# Recognition of a FixG immunoglobulin-like domain by a helical minibinder

The target was a FixG C-terminal immunoglobulin-like domain-containing protein from Altibacter, possibly a single domain of it. Its binding site spanned strands and loops, combining aromatic side chains with arginines, lysines and accessible backbone groups.

Target sequence: MFSSQIIAQNCNSELKVLKNRNARSVAENDGTQFTFQLINNATSAQTYTIRTEMSNKVFKVKGKVPKRLGPNQNLTRTVLKNRAQIQYITVPAGATVTFQVQVTVPPNTPVNHWGGIDVTATSDMCPNNNISTLLRLYVSDASAE

Starting 63-residue binder: QSPFGRRFYRAFGRRGYRKYRRFRRRAQQQDDDDDELVAILEQMTPQEVLRFLKSYEAADADQ

Predicted starting complex, target first:
Amino acid sequence: MFSSQIIAQNCNSELKVLKNRNARSVAENDGTQFTFQLINNATSAQTYTIRTEMSNKVFKVKGKVPKRLGPNQNLTRTVLKNRAQIQYITVPAGATVTFQVQVTVPPNTPVNHWGGIDVTATSDMCPNNNISTLLRLYVSDASAE
Amino acid sequence: QSPFGRRFYRAFGRRGYRKYRRFRRRAQQQDDDDDELVAILEQMTPQEVLRFLKSYEAADADQ
């Protein structure tokens, strides 16, 4: 019996943003909502824990947009399904479930900086192997409009 | 004209499209990481990209 193959089959999962819309530009004091597809390609149901964290990754940008400070670390995130805040999602074998991540830009968030958000799904069948997707938000200066 | 470029042209006409193309050309001429920036911007709607460009140009002018 090959346990690594069994683990891989049980965790055959995908986490995608609908239409690959992983990046947004949002004015300060505003927000956006990302729709995710959580896909269970395994042969059994899986229950996923959904987490969001601000990313420490530096978006590589040449001197075209100055990075006066590091990435924004203060964006507000809420995981939603059917307009209710959730933490856990059970997906039947072979099924796809959608959920949303609402992101808002608090007052005094630095403008002209990117914010990265790691959205992570961890299956109860594979607690040591998560899947993640990086979201990117550019916080625009509303006065420049 | 790329599929994103066509959507941008439909939304903002010739002047808006020329602004986007100018930015894209400058970004692609500097180094390899600028192709990543263009690919990321093309995940946005045309309205979001225009918002980015206006804010970006205003910030650049203030340096």
């Amino acid at each position: 019996m090959f346990s690594s193959q069994i683990i891989a089959q049980n965790c055959n999962s995908e986490l995608k943003v609908l239409k690959n819309r992983n990046a947004r530009s949002v004015a300060e004091n505003d927000g956006t909502q990302f729709t995710f597809q959580l896909i269970n390609n395994a042969t059994s149901a899986q229950t996923y824990t959904i987490r969001t964290e601000m990313s420490n990754k530096v978006f590589k940008v040449k001197g075209k947009v100055p990075k006066r400070l590091g990435p924004n670390q203060n964006l507000t995130r809420t995981v939603l399904k059917n307009r209710a805040q959730i933490q856990y999602i059970t997906v039947p074998a072979g099924a796809t479930v959608t959920f949303q991540v609402q992101v808002t830009v608090p007052p005094n968030t630095p403008v002209n900086h990117w914010g990265g958000i790691d959205v992570t799904a961890t299956s109860d069948m594979c607690p040591n192997n998560n899947i993640s997707t990086l979201l990117r938000l550019y916080v625009s200066d509303a006065s420049a409009e | 004209q790329s599929p994103f470029g066509r959507r941008f042209y439909r939304a903002f006409g010739r002047r808006g499209y020329r602004k986007y193309r100018r930015f894209r050309r400058r970004a692609q001429q500097q180094d390899d990481d600028d192709d990543e920036l263009v690919a990321i911007l093309e995940q946005m709607t045309p309205q979001e990209v225009l918002r980015f460009l206006k804010s970006y140009e205003a910030a650049d002018a203030d340096q």

The binder's third helix lay against target Phe59, Trp114 and Arg136, and its Met44, in the following loop, met Trp114 and the strand from Ala23 to Ser25. Its fourth helix reached from target Arg21 to Tyr138, Ser140 and Asn112. All structures were generated by a model, and all binding effects were predicted from them rather than measured. Each candidate was made from the best design so far, the incumbent.

## The aromatic surface and its surroundings

The first candidate changed glutamine 30 to glutamate, leucine 41 to glutamine and phenylalanine 52 to arginine, and was expected to bind far more weakly than the starting design. The original residues had contacted target Lys64, Trp114 and Tyr138, respectively. The candidate could not be placed reliably, perhaps because polar groups replaced two hydrophobic partners of the target's rings.

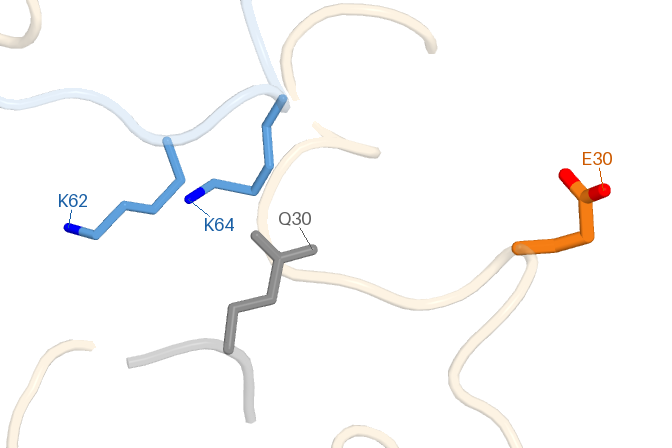
Glutamine 30 to glutamate, overlaid on the earlier pose near target Lys62 and Lys64, with the old side chain gray, the new orange and target residues blue. Here and below, any dashes link polar atoms that lie close in one sampled model; the text goes by what most predictions agree on, which may be fewer bonds.

For lysine 19 to arginine, the predicted outcome was a gain of affinity, and this candidate became the incumbent. Both side chains are positive, and neither made lasting contact from this position in the second helix, so the contacts did not explain the gain.

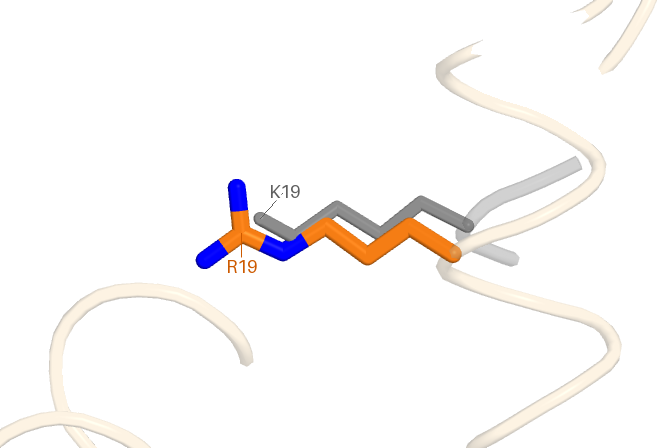
Lysine 19 to arginine, with no target residue near enough to draw.

Computationally, the binder carrying glutamine 43 to alanine, serine 55 to leucine and aspartate 60 to glutamate bound much less favorably than the incumbent. No dependable pose emerged. Binder Gln43 had made a backbone hydrogen bond to target Arg21, while Ser55 had bonded to target Asn112 and the Asp141 backbone. Leucine's bulk and lack of a hydroxyl may have disrupted the latter site.

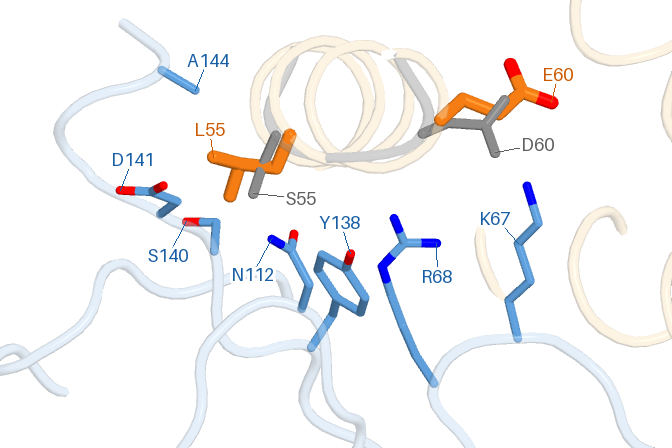
Serine 55 to leucine and aspartate 60 to glutamate, overlaid on the earlier pose near target Arg68, Asn112 and Asp141.

Changing aspartates 31 and 33 to phenylalanine, glutamate 36 to valine and aspartate 60 to glutamate was predicted to make binding far weaker. Binder Glu36 had packed against target Phe59 and bonded to the Lys60 backbone, whereas valine only grazed target Val61. The binder sat differently, its Glu60 pairing with target Arg24. Removing three negative charges beside a lysine-rich target loop may have undermined the original arrangement.

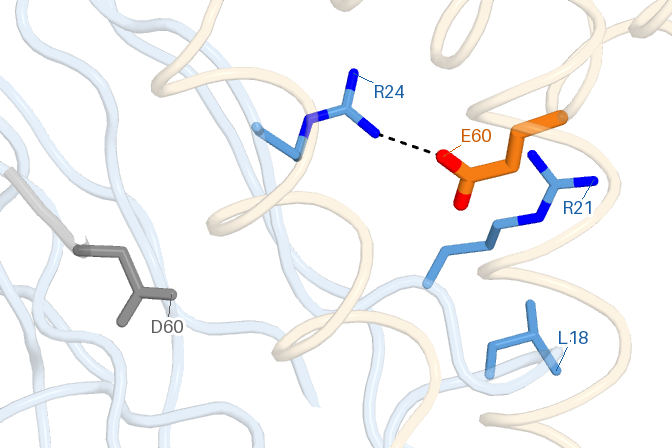
Aspartate 60 to glutamate near target Arg21 and Arg24, with the old binder overlaid on the new pose.

## Around target Trp114 and the neighboring strands

If tested, methionine 44 to leucine was expected to come out far behind the incumbent. Methionine had fitted against target Ala23, Arg24, Ser25 and Trp114, and with leucine the binder's placement became uncertain. Since both are hydrophobic, the site probably needed methionine's reach and flexible, unbranched shape.

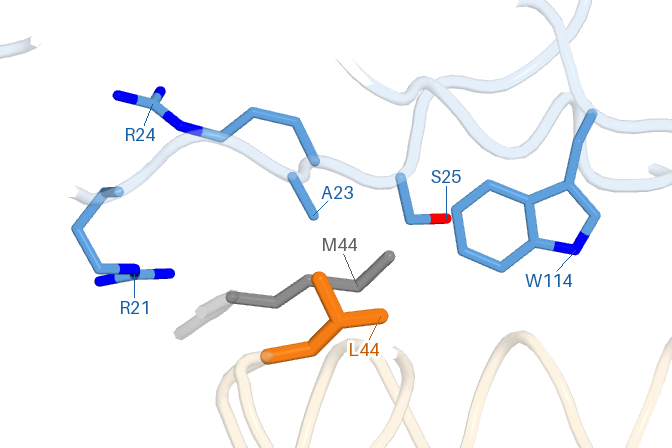
Methionine 44 to leucine beside target Ala23, Arg24, Ser25 and Trp114.

With isoleucine 40 to valine, the binder's modelled hold stayed about the same, and the incumbent was retained. Valine kept the contacts with target Phe59, Trp114 and Arg136, suggesting that isoleucine's extra carbon was dispensable. Elsewhere, binder Glu48 gained a salt bridge to target Arg24 without evident net benefit.

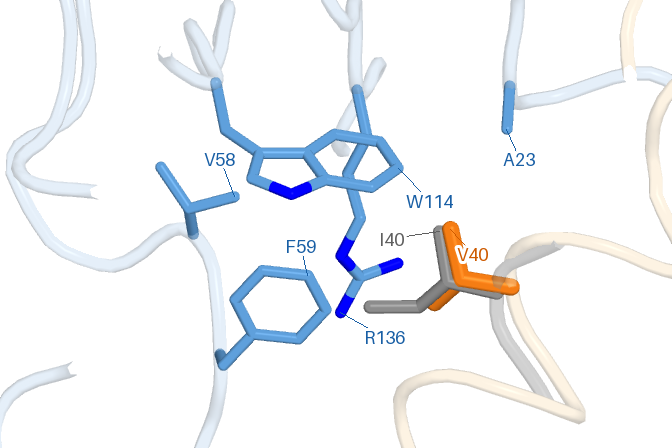
Isoleucine 40 to valine among target Phe59, Trp114 and Arg136.

For phenylalanine 23 to valine, arginine 51 to alanine and aspartate 60 to valine, binding was expected to be weaker than the incumbent's. Binder Arg51 had bonded to the target's Ser25 backbone and rested against its Val26 and Ser140; alanine scarcely reached that surface. Binder Leu37 and Ile40 also lost their packing against target Phe59, so the cost may have been spread across the interface.

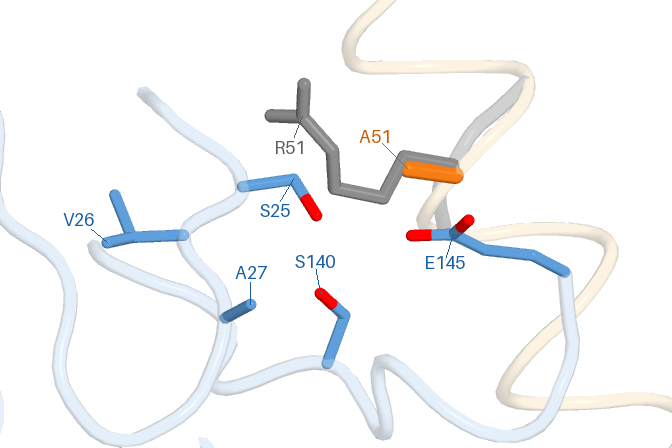
Arginine 51 to alanine near target Ser25, Val26 and Ser140.

Glutamine 43 to arginine, methionine 44 to leucine and glutamate 48 to aspartate together gave a large predicted loss of affinity. The complex had no well-defined arrangement, as with Leu44 alone, which could have sufficed to explain it. Shortening binder Glu48 may also have strained its salt bridge to target Arg21.

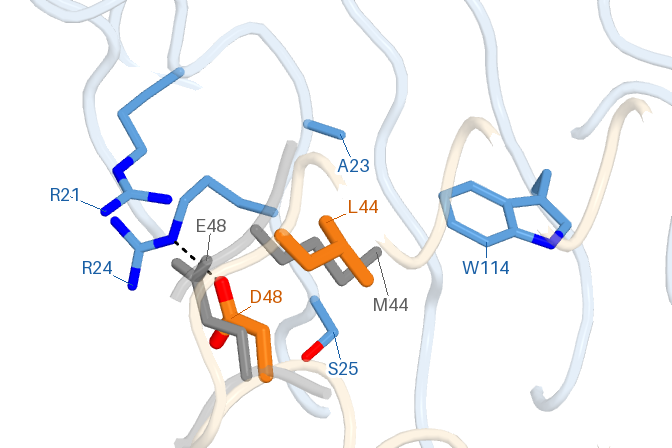
Methionine 44 to leucine and glutamate 48 to aspartate near target Arg21, Arg24 and Trp114.

In the calculations, methionine 44 to histidine, arginine 51 to threonine and serine 55 to leucine compared very unfavorably with the incumbent. No reliable pose was found. A rigid, polar ring probably fitted poorly where methionine had met target Trp114, although the hydrogen bonds from binder positions 51 and 55 were also at risk.

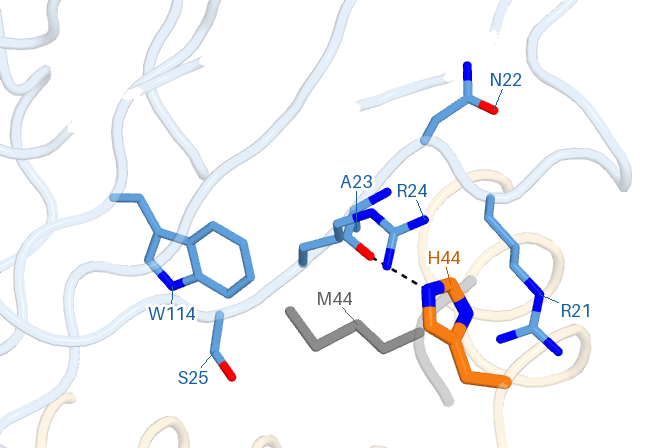
Methionine 44 to histidine beside target Ala23, Arg24, Ser25 and Trp114.

## Along the binder's fourth helix

Adding aspartate 32 to tryptophan, glutamate 48 to tyrosine, phenylalanine 52 to isoleucine and serine 55 to asparagine was predicted to weaken binding greatly. Binder Trp32 gained contacts with target Phe59 and Pro66, and Ile52 still reached target Tyr138. However, the target lost its Arg21 salt bridge to position 48, its Asn112 hydrogen bond to position 55 and its Trp114 contact with binder Met44. New packing apparently could not replace these interactions.

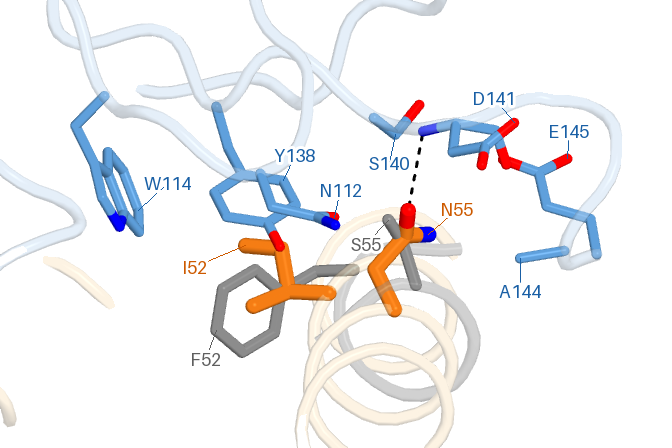
Serine 55 to asparagine and phenylalanine 52 to isoleucine near target Asn112, Trp114 and Tyr138.

A candidate with aspartate 32 to tryptophan, isoleucine 40 to phenylalanine, phenylalanine 52 to leucine and serine 55 to threonine was expected to finish far behind the incumbent. Its placement was unresolved. Phenylalanine may have crowded the space among target Phe59, Trp114 and Arg136, where isoleucine and valine had both fitted, but that mutation was not isolated.

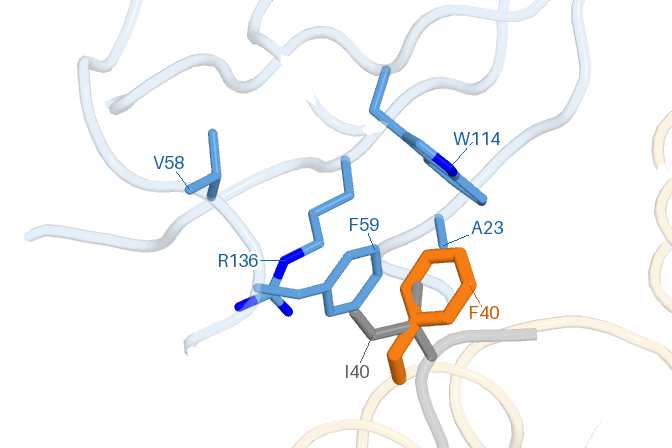
Isoleucine 40 to phenylalanine among target Phe59, Trp114 and Arg136.

With glutamine 28 to arginine, arginine 51 to glutamine and aspartate 60 to glutamate, the predicted hold tightened, and all three passed into the incumbent. Binder Gln51 kept contact with target Ser140 but gave up the bond to the Ser25 backbone, which was thus apparently dispensable. Binder Lys54 gained contact with target Ala144. The new Arg28 had no lasting partner, and Glu60 only brushed target Arg68, leaving the source of the gain unclear.

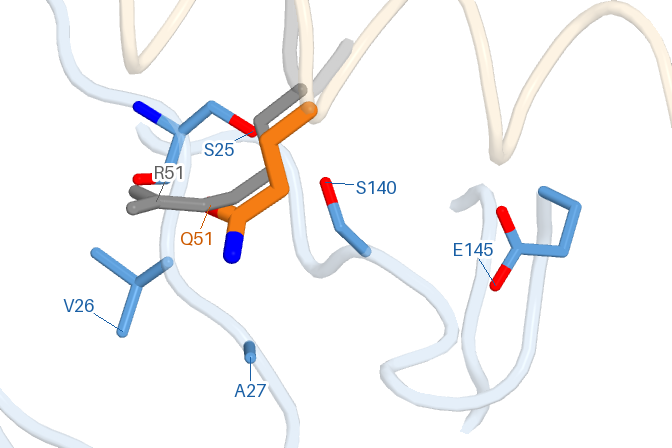
Arginine 51 to glutamine near target Ser25, Val26 and Ser140.

## The binder's third helix and its flanks

For aspartate 32 to glycine, glutamate 36 to leucine, lysine 54 to serine and alanine 59 to isoleucine, expected binding was far weaker than the incumbent's. Binder Leu36 still lay against target Phe59 but could not form glutamate's salt bridge to target Arg136, and Ser54 no longer reached target Ala144. Together with the earlier Val36 candidate, this suggested that position 36 needed its charge.

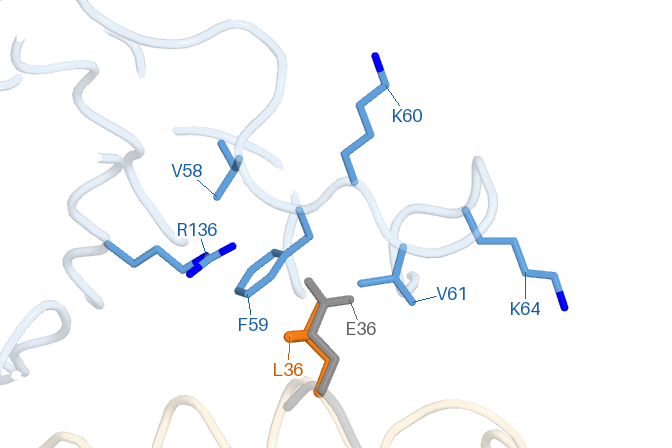
Glutamate 36 to leucine near target Phe59, Lys60 and Arg136.

For arginine 24 to isoleucine, aspartate 32 to glutamate, valine 38 to isoleucine and isoleucine 40 to valine, the prediction was a gain of affinity, and all four were carried forward. Only Val40 consistently touched the target, retaining isoleucine's partners, and that mutation had earlier been neutral alone. The others may have influenced the binder's own fold, but the contacts offered no explanation.

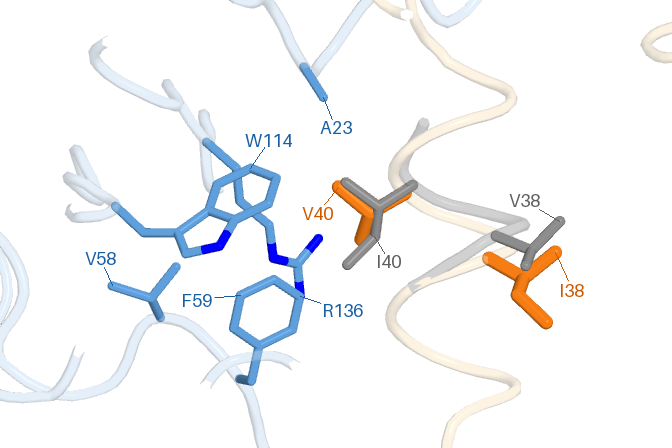
Isoleucine 40 to valine and valine 38 to isoleucine, with target Phe59, Trp114 and Arg136.

Computationally, the binder carrying glutamate 48 to isoleucine bound less favorably than the incumbent. Glutamate had paired with target Arg21 and lain against target Arg24. Isoleucine instead met target Ser25 and Tyr138 in a shifted pose, and binder Glu36 lost its bond to the target's Lys60 backbone. The salt bridge had probably helped align the binder.

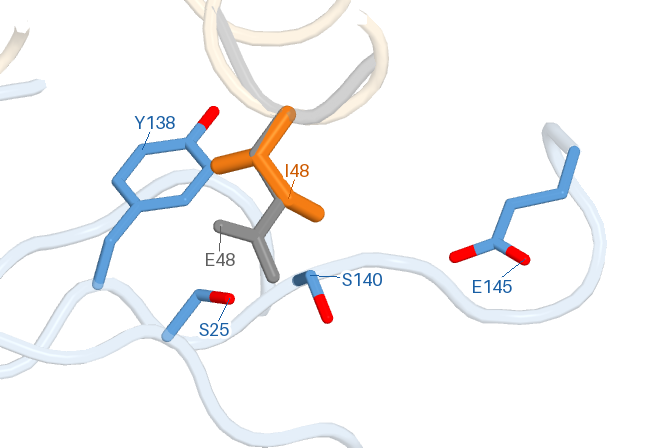
Glutamate 48 to isoleucine near target Ser25 and Tyr138, with the old binder overlaid on the new pose.

Introducing phenylalanine 23 to valine, aspartate 34 to alanine and aspartate 35 to glutamate was predicted to weaken binding. Of the original residues, only Phe23 had even grazed the target, at Val65. Binder Leu37 lost contact with target Phe59, as in the earlier Val23 candidate, hinting at an indirect effect on the third helix.

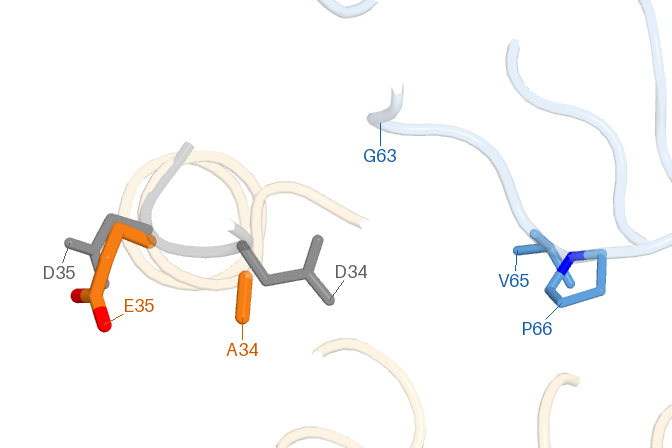
Aspartate 34 to alanine and aspartate 35 to glutamate, with target Gly63, Val65 and Pro66.

Tested alone, aspartate 35 to glutamate was expected to come out about level with the incumbent, and it was not kept. Neither acid engaged the target steadily. This pointed to position 23 or 34 as the likelier source of the preceding loss.

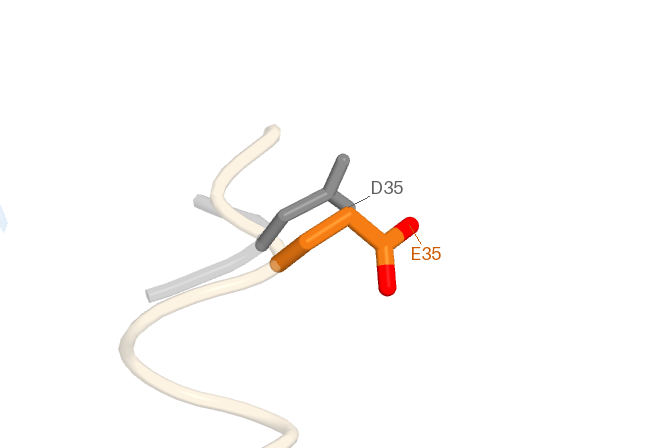
Aspartate 35 to glutamate, with no target residue near enough to draw.

With aspartate 34 to serine, glutamine 43 to asparagine, phenylalanine 52 to tyrosine and lysine 54 to arginine, the modelled hold loosened. Binder Asn43 added hydrogen bonds to target Asn20 and Asn22, and Tyr52 added contact with target Trp114, but Arg54 largely lost lysine's packing against target Ala144 and Glu145. Surface hydrogen bonds compete with water, so the new ones may have been worth little.

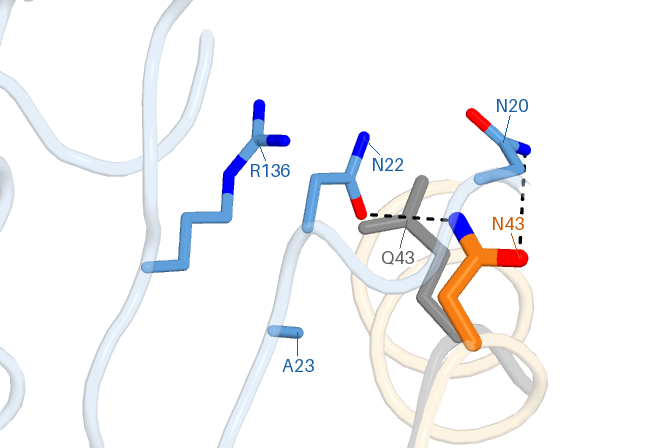
Glutamine 43 to asparagine near target Asn20, Asn22 and Ala23.

## The interface as a whole

The best design combined lysine 19 to arginine, arginine 24 to isoleucine, glutamine 28 to arginine, aspartate 32 to glutamate, valine 38 to isoleucine, isoleucine 40 to valine, arginine 51 to glutamine and aspartate 60 to glutamate. Its interface was confidently modelled, and its predicted binding was far better than the starting design's.

Final binder: QSPFGRRFYRAFGRRGYRRYRRFIRRARQQDEDDDELIAVLEQMTPQEVLQFLKSYEAAEADQ

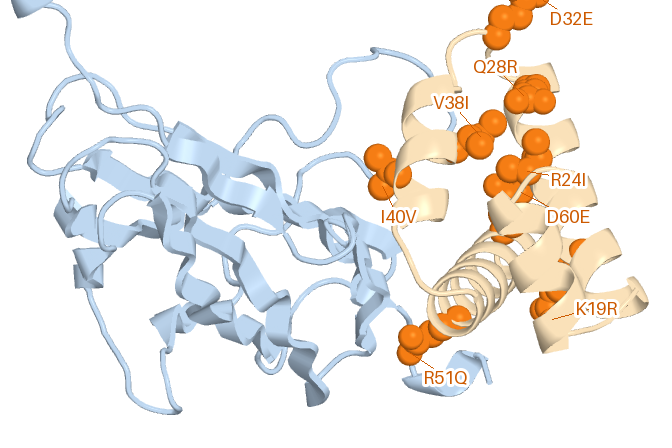
The final complex, with the target pale blue, the binder pale orange and side chains differing from the start as orange spheres.

The predictions favored a hydrophobic center on the binder: flexible Met44 against target Trp114 and the nearby strand, Leu37 and a valine or isoleucine at position 40 against target Phe59 and Trp114, and Phe52 against target Tyr138. Around it they favored glutamates at positions 36 and 48, facing target Arg136 and Arg21, and a small, hydrogen-bonding Ser55 beside target Asn112. Binder Gln51 and Lys54 covered the target's C-terminal stretch. The evidence was clearest at positions 40, 44 and 48, which were mutated singly.

The modelled gains preserved this center and mostly involved positions outside the interface. The predictions argued against branched leucine at position 44 and hydrophobic isoleucine at 48 and, less certainly, against added bulk at 40 or 55, replacing Phe52, or stripping negative charge from the start of the third helix and its preceding loop.